# Mutating a minibinder against a Fabeae nucleic acid-binding protein

The target is a nucleic acid-binding protein, or possibly one domain of it, from Fabeae, the pea tribe. Its site combines exposed strands with neighboring helices and loops.

Target sequence: MLLTLKHITLYATVATTKKLIASQFGWYYQACHQCPKAARGDITPFLCETGHFTESEMFRYKIKIEVYHAGKCCKFVFWDKECSQFLGVSAIQKRDTMIEDGIDDPLEFPLALDVFLGLEIAFKVKWHPQ

Starting binder, 91 residues: NEKEKEKELKRLLKKYKKANKKLEKRLEKLAEENPNFIVLEYEKGEAHGGEGKGIESLQESAVILRKDKKIRKLNKKMIKLEEKMEKIMAQ

In silico complex, binder last:
């Protein structure tokens, strides 16, 4: 079967970022202050699954991006460190700016995230049989 | 006939898997030669890779990958093998 053959293939390619993908939580998440895990809640301290306590709200970028090459697409995530460095602002600062501008829906992406589109990135694509 | 198709597909797939192994070895060599060389692995619907600094390292790695003659030859070979297998499966 053609799909089965594609699922066992490996290749290295350069792919171009095409569009931002909304996750169920949007472009950021409530995070642990010392690890990448979520630490959600209404009342401090917030507990992550690794067992860390976070004393005040902390937010981190999670930007899922669709990349495209040769008629195939896949999704990958830019995490907080890369996004903060590239944008020059923390997720907390960007969220505060969005809220001040009247946009409190995390599913509405800041226009500044468009800088992640049109990037060429090196991938090793590994398709696993199901 | 169906037996001849199956035999040819197995032969092409064996060549394809051999090329895949050569590709992995070449990527390992590029990483040894270029300390900032980072190639993200796509797996389970997400890309994963060494925790790198900045998107610039990923873009520099794309330039290295695109310019590498051995990767280019392996990609061409794998594309041709895929095309042959697709033609046989469509018969």
């Amino acid at each position: 079967m053609l799909l089965t053959l594609k699922h066992i293939t490996l290749y290295a390619t350069v792919a171009t970022t095409k569009k931002l993908i909304a996750s169920q939580f949007g472009w950021y998440y409530q995070a642990c202050h010392q690890c990448p895990k979520a630490a959600r809640g209404d009342i401090t301290p917030f507990l992550c699954e690794t067992g860390h306590f976070t004393e005040s709200e902390m937010f981190r970028y999670k930007i899922k991006i669709e990349v495209y090459h040769a008629g195939k697409c896949c999704k990958f995530v830019f995490w907080d460190k890369e996004c903060s460095q590239f944008l020059g602002v923390s997720a907390i600062q960007k969220r505060d700016t969005m809220i001040e501008d009247g946009i409190d829906d995390p599913l509405e992406f800041p226009l500044a995230l468009d800088v992640f589109l049109g990037l060429e990135i090196a991938f090793k694509v590994k398709w696993h049989p199901q | 006939n169906e037996k001849e198709k199956e035999k040819e597909l197995k032969r092409l797939l064996k060549k394809y898997k051999k090329a895949n192994k050569k590709l992995e070895k070449r990527l390992e060599k590029l990483a040894e030669e270029n300390p900032n060389f980072i190639v993200l692995e796509y797996e389970k619907g997400e890309a994963h890779g060494g925790e790198g600094k900045g998107i610039e390292s990923l873009q520099e790695s794309a330039v290295i990958l695109r310019k590498d003659k051995k990767i280019r030859k392996l990609n061409k070979k794998m594309i041709k093998l895929e095309e042959k297998m697709e033609k046989i499966m469509a018969q």

All structures and binding effects here are computed, and only experiments could confirm them. Each step mutates the best binder so far, the parent sequence, and is judged against it.

## Step 1

Problem: What follows from Lys3 to Glu, Lys21 to Glu and Ile38 to Val?

Solution: Predicted binding is unchanged. Neither helix 1 lysine has a lasting target contact, nor do the glutamates replacing them. Loop residue 38 only grazes target Ala122 in either form.

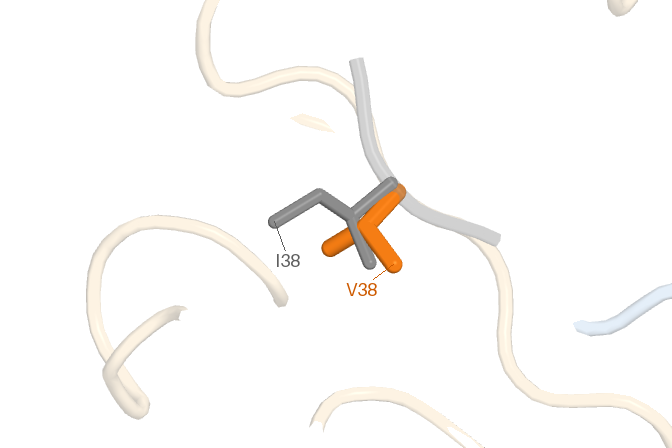
Ile38 to Val, with no target residue near enough to draw; close-ups show old side chains gray, new ones orange and target residues blue. In every panel, a dashed line is a polar contact in that particular model; the discussion ignores those that don't recur across predictions.

## Step 2

Problem: How does the binder fare with Asn20 to Gln, Ile55 to Ala and Ser61 to Leu?

Solution: Predicted binding is sharply reduced, and no reliable pose emerges. In the parent sequence, Asn20 touches target Leu10, Ser61 skims Ala122, and Ile55 nestles among Phe78, Phe86, Phe116 and Leu119. Alanine may underfill that hydrophobic patch, or leucine may crowd position 61.

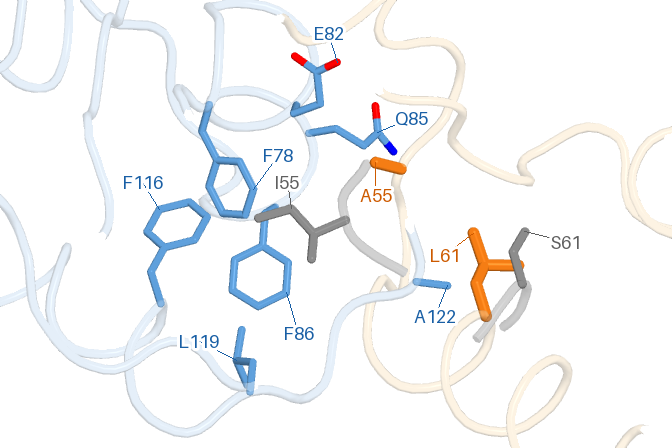
Ile55 to Ala and Ser61 to Leu, with target Phe78, Phe86, Phe116, Leu119 and Ala122.

## Step 3

Problem: What do Glu41 to Asp, Glu43 to Asp and Ala62 to Leu do?

Solution: They are predicted to diminish binding. The shorter acids in strand 1 lose the salt bridge to target Lys124 and the hydrogen bond to His128. In helix 2, Leu62 loses alanine's contact with target Ile121, and the pose shifts. Lost reach or added bulk could be responsible.

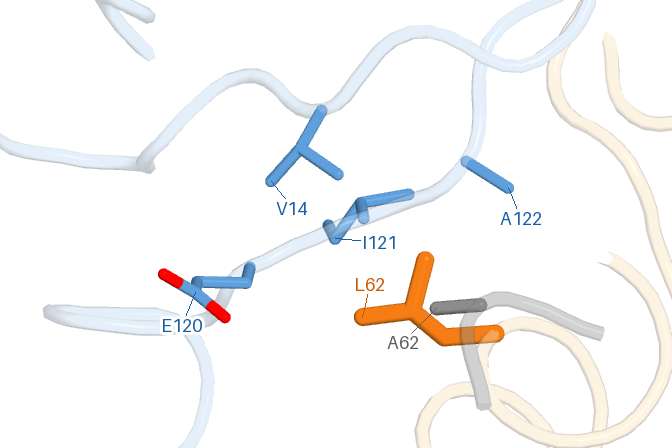
Ala62 to Leu, with target Val14, Glu120, Ile121 and Ala122.

## Step 4

Problem: What is the effect of Glu24 to Gln and Ser61 to Phe?

Solution: The pair is predicted to destabilize the complex severely, leaving the pose uncertain. Glu24 originally rests on target Leu10. As in step 2, a large side chain replaces Ser61 beside target Ala122, suggesting limited room there, though neither step tests it alone.

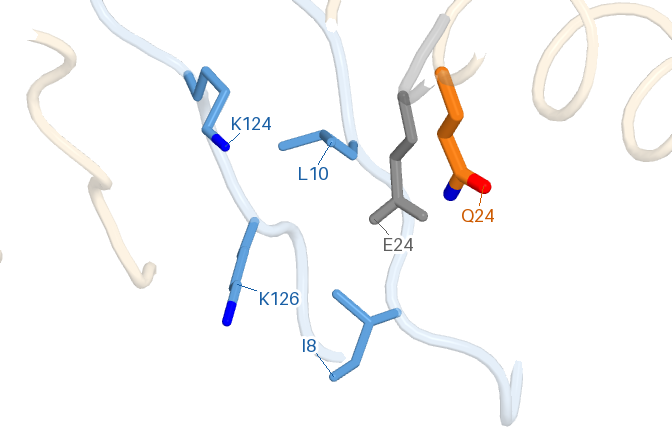
Glu24 to Gln, with target Ile8, Leu10, Lys124 and Lys126.

## Step 5

Problem: How does strand 1 respond to Leu40 to Gln and Tyr42 to His?

Solution: Predicted binding stays level. Gln40 loses target Ile121 but keeps Phe76, Phe123 and the backbone hydrogen bonds to Ala122 and Lys124. His42 retains only target Cys74, losing tyrosine's backbone bonds. Gains elsewhere, including binder His48 against target Trp79, may compensate.

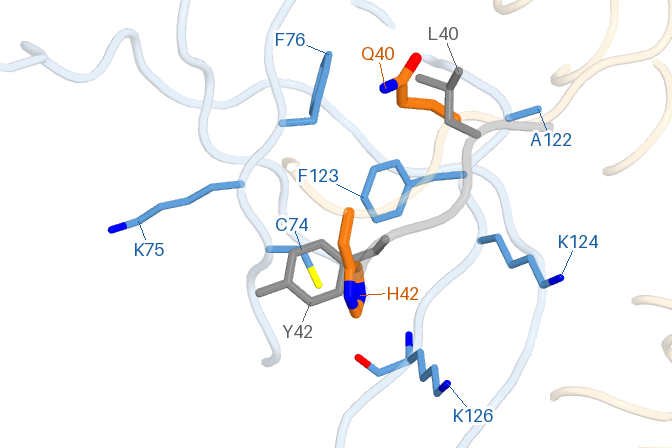
Leu40 to Gln and Tyr42 to His, with target Cys74, Phe76, Ala122, Phe123 and Lys124.

## Step 6

Problem: What happens with Asn20 to Trp and Tyr42 to Asn?

Solution: Predicted binding barely moves. Trp20 extends beyond target Leu10 to Tyr11 and Lys124, while binder Leu23 loses Leu10 and Tyr11. Asn42 still hydrogen-bonds to the backbone of target Lys124 and Lys126. With step 5, this suggests position 42 can do without tyrosine.

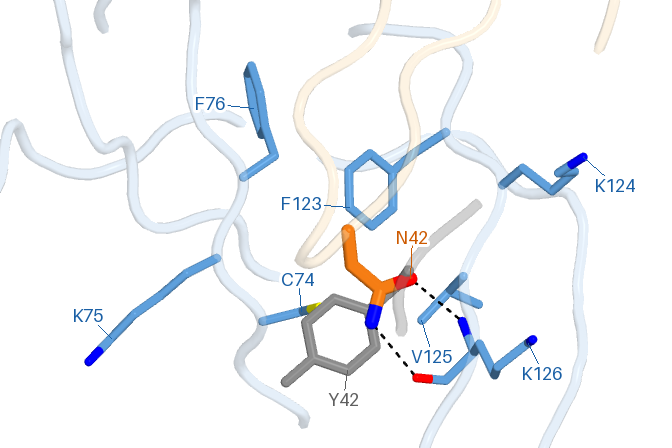
Tyr42 to Asn, with target Phe123, Lys124, Val125 and Lys126.

## Step 7

Problem: Do Val39 to Ile and Met78 to Leu matter?

Solution: Predicted binding is essentially unchanged. Loop residue Ile39 covers target Ala122, Phe123 and Lys124, just as valine does. In helix 3, Leu78 gives up target Tyr11 and merely brushes Leu10, at no evident net cost.

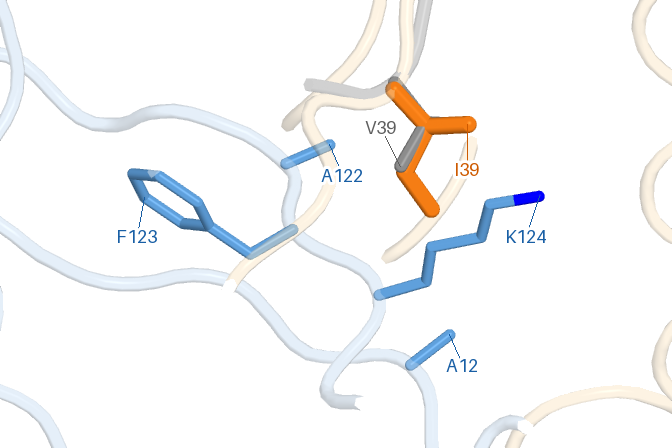
Val39 to Ile, with target Ala12, Ala122, Phe123 and Lys124.

## Step 8

Problem: What comes of Leu23 to Tyr and Glu82 to Lys?

Solution: They are predicted to boost binding, and both enter the parent sequence. In helix 1, Tyr23 loses target Leu10, keeps Tyr11 and Ala12, and adds a hydrogen bond to Ala12's backbone, which leucine's side chain cannot make. Position 82 loses a faint touch on target Thr9. Tyrosine looks the likelier contributor, but is not isolated.

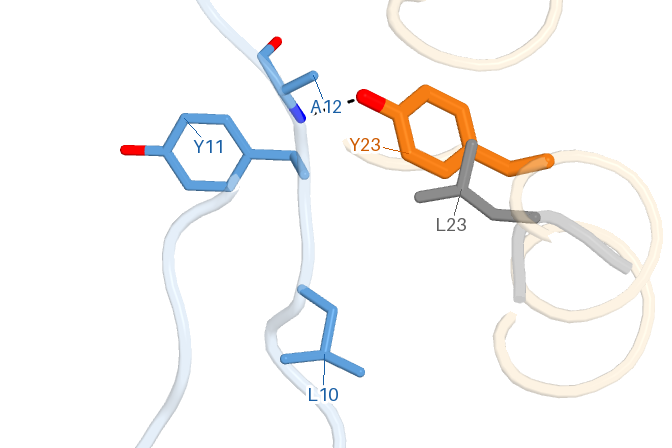
Leu23 to Tyr, with target Leu10, Tyr11 and Ala12.

## Step 9

Problem: What results from Lys53 to Leu and Leu58 to Lys?

Solution: Predicted binding falls steeply. Loop residue 53 loses its backbone hydrogen bond to target Gln85. In helix 2, Lys58 trades leucine's packing against target Phe86 and Ile121 for a salt bridge to Glu82, probably a poor substitute for covering a hydrophobic surface.

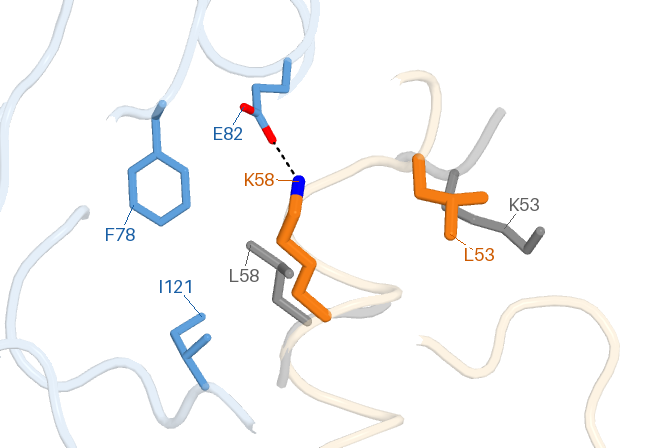
Leu58 to Lys and Lys53 to Leu, with target Phe78, Glu82 and Ile121 and the old binder overlaid on the new pose.

## Step 10

Problem: How do Leu40 to Phe and Glu51 to Arg affect the complex?

Solution: They are predicted to destabilize it greatly. Phe40 keeps its backbone bonds but exchanges target Phe78 and Ile121 for Phe76. Reversing the charge at loop position 51 removes a salt bridge to target Lys81, and binder Glu46 and His48 lose their hydrogen bonds to target Trp79 and Glu82. Either mutation could be the cause.

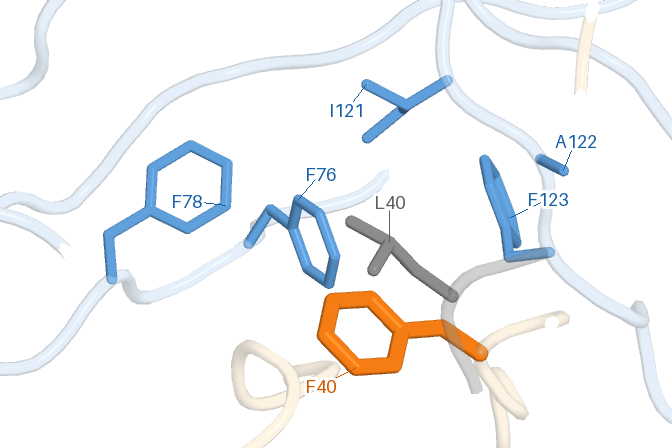
Leu40 to Phe, with target Phe76, Phe78, Ile121 and Phe123.

## Step 11

Problem: What follows from Tyr16 to Phe, Glu43 to His and Met89 to Glu?

Solution: Predicted binding holds steady. Helix 1 residue 16 moves from target Ile8 to Trp127. His43 drops glancing contacts with target Lys126 and His128, and Glu89, late in helix 3, leaves target Leu5 without finding another partner.

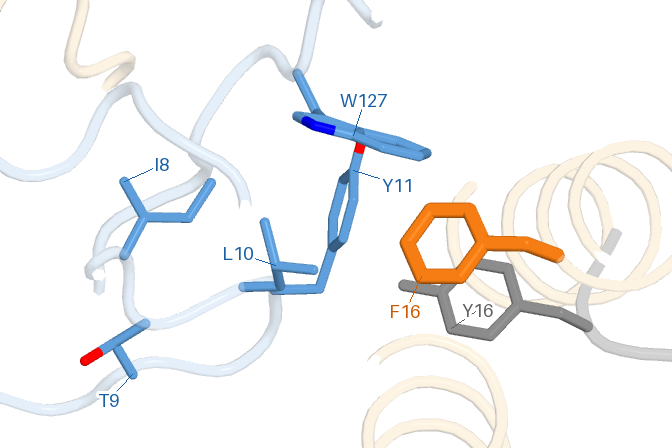
Tyr16 to Phe, with target Ile8, Leu10 and Trp127.

## Step 12

Problem: What do Asn75 to Gln and Glu83 to Arg do in helix 3?

Solution: Predicted binding is improved, so both carry forward. Asn75 hydrogen-bonds to the backbone of target Ala12, whereas the longer Gln75 bonds to Val14's backbone and lies against that residue. Arg83, replacing a residue without stable contacts, grazes target Ala70. The pose also shifts, so the gain may reflect a better overall fit.

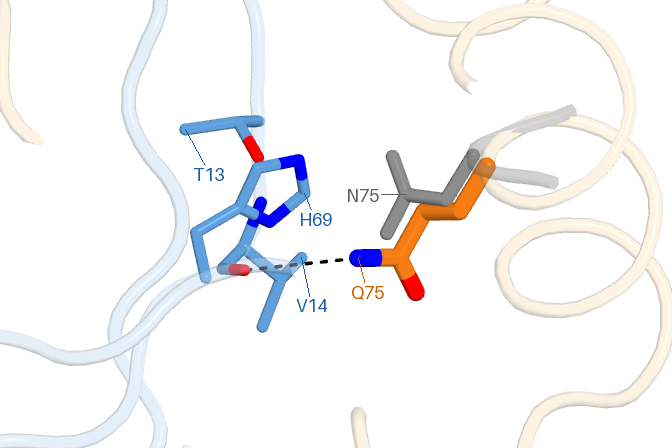
Asn75 to Gln, with target Thr13, Val14 and His69 and the old binder overlaid on the new pose.

## Step 13

Problem: How does the binder take Leu58 to Ile and Arg72 to Asn?

Solution: The pair is predicted to diminish binding drastically. Ile58 keeps target Phe86 and Ile121 but swaps Phe116 for Leu119. Position 72 has no persistent contact either way. These modest changes hardly explain the drop, though isoleucine and asparagine both favor helices less than the residues they replace.

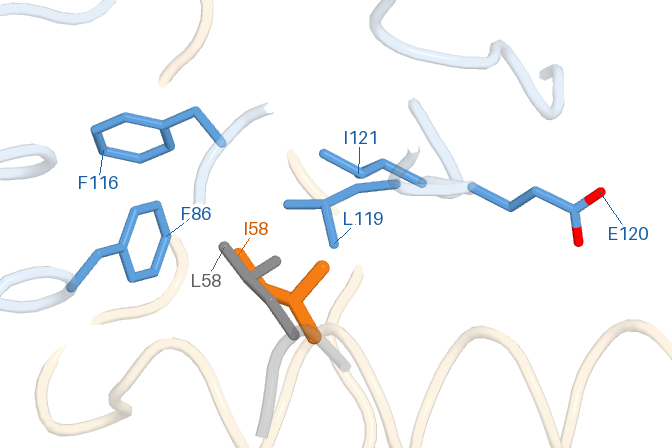
Leu58 to Ile, with target Phe86, Phe116, Leu119 and Ile121.

## Step 14

Problem: What is the effect of His48 to Gln and Met89 to Glu?

Solution: Predicted binding is greatly reduced. In strand 2, Gln48 loses histidine's hydrogen bond and packing with target Glu82. Glu89 moves from target Thr4 and Leu5 to Leu2 as the pose shifts. Glu89 appeared tolerable in step 11, which casts suspicion on losing His48, although the parent sequence differs.

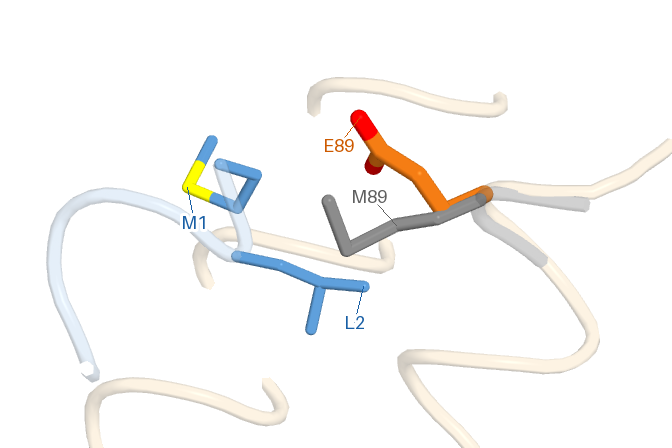
Met89 to Glu, with target Met1 and Leu2 and the old binder overlaid on the new pose.

## Step 15

Problem: What happens with Lys17 to Gln, Leu58 to Met and Leu65 to Ile?

Solution: A large loss of binding is predicted. The pose shifts, and Gln17 loses target Trp127. Met58 keeps target Ile121 but loses Phe86 and Phe116, while Ile65 keeps Val14 but loses Ile121 and Ala122. Helix 2 seems to need the right shapes as well as hydrophobicity.

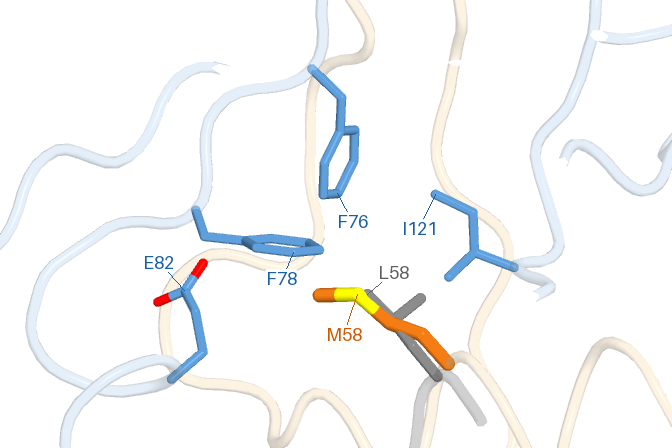
Leu58 to Met, with target Phe76, Phe78, Glu82 and Ile121 and the old binder overlaid on the new pose.

## Step 16

Problem: What results from Tyr16 to Phe, Glu24 to Leu and Met89 to Glu?

Solution: They are predicted to stabilize the complex, and all join the parent sequence. Phe16 moves from target Tyr11 to the hydrophobic Leu5 and Ile8. Leu24 keeps target Lys124 and adds Leu10 and Ala12. Glu89 now lies against target Leu2 and Leu3, hydrogen-bonding to Thr4 and the backbone of Leu3 and Thr4. Phe16 and Glu89 brought no net gain in step 11, so Leu24 or the revised parent sequence may make the difference.

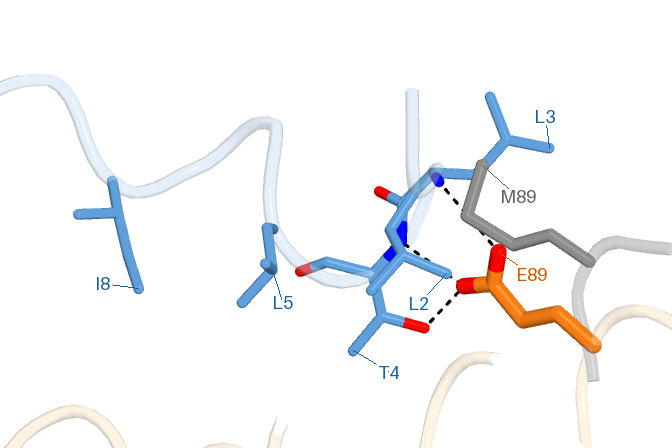
Met89 to Glu, with target Leu2, Leu3, Thr4 and Leu5.

## Step 17

Problem: How do Tyr23 to Met, Glu41 to Phe and Ile88 to Val compare?

Solution: Predicted binding is about the same. Met23 keeps target Ala12 but loses Thr13 and tyrosine's hydrogen bond to Val14's backbone. Phe41 leans on target Lys124 without a salt bridge, and position 88 remains unengaged. Neither lost polar interaction appears essential here.

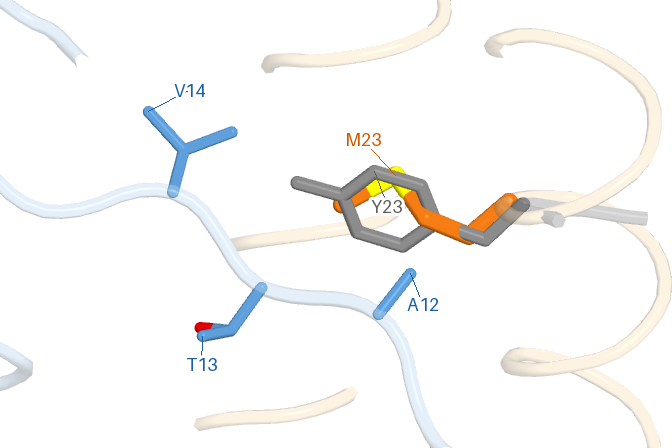
Tyr23 to Met, with target Ala12, Thr13 and Val14.

## Step 18

Problem: What comes of Glu46 to Trp and Gly54 to Trp?

Solution: Predicted binding drops sharply, with no trustworthy pose. In the parent sequence, Glu46 of strand 2 hydrogen-bonds to target Trp79, and loop residue Gly54 skims Gln85 and Phe86. Tryptophan may be too bulky at either position, or may restrict a loop that relies on glycine's flexibility.

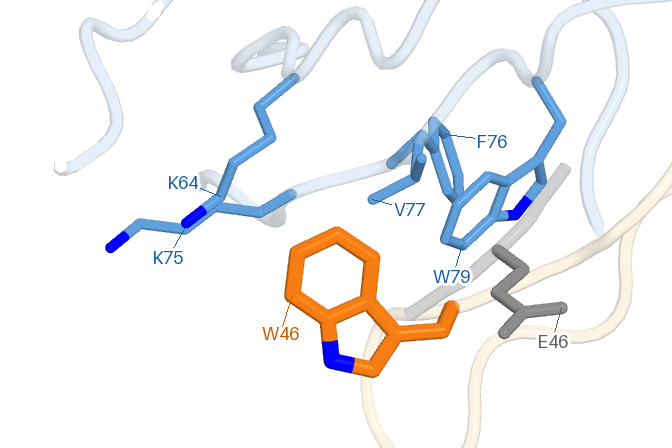
Glu46 to Trp, with target Lys75, Phe76, Val77 and Trp79.

## What this target wants from a binder

The best design comes from step 16 and combines the mutations of steps 8, 12 and 16. Its predicted binding is far better than the start's, with a confidently modelled interface.

Final binder: NEKEKEKELKRLLKKFKKANKKYLKRLEKLAEENPNFIVLEYEKGEAHGGEGKGIESLQESAVILRKDKKIRKLQKKMIKLKRKMEKIEAQ

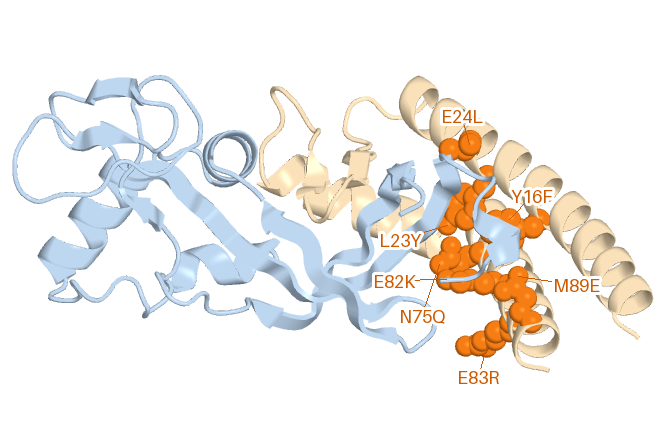
The final complex, with the target pale blue, the binder pale orange and side chains differing from the start as orange spheres.

The predictions favor backbone pairing along target strands: binder Leu40 and Tyr42 with target Ala122, Lys124 and Lys126, and binder Gly45 and Ala47 with target Val77. They also favor aliphatic side chains, binder Ile55, Leu58 and Leu65, across the surface around target Phe86, Phe116 and Ile121. Every replacement of Leu58 accompanies a large predicted loss, though always alongside other mutations.

Polar partners worth keeping are binder Glu46, His48 and Glu51, facing target Trp79, Glu82 and Lys81. Along the target's N-terminal stretch, the favored design combines hydrophobic binder residues Phe16 and Leu24 with Tyr23, Gln75 and Glu89, which reach exposed backbone groups. Binder positions 23, 41 and 42 accept some substitutions.

The predictions argue against bulk at binder positions 46, 54, 61 and 62, shrinking Ile55, and positive charge at 51 or 58. Since mutations always come in groups, these preferences remain inferences.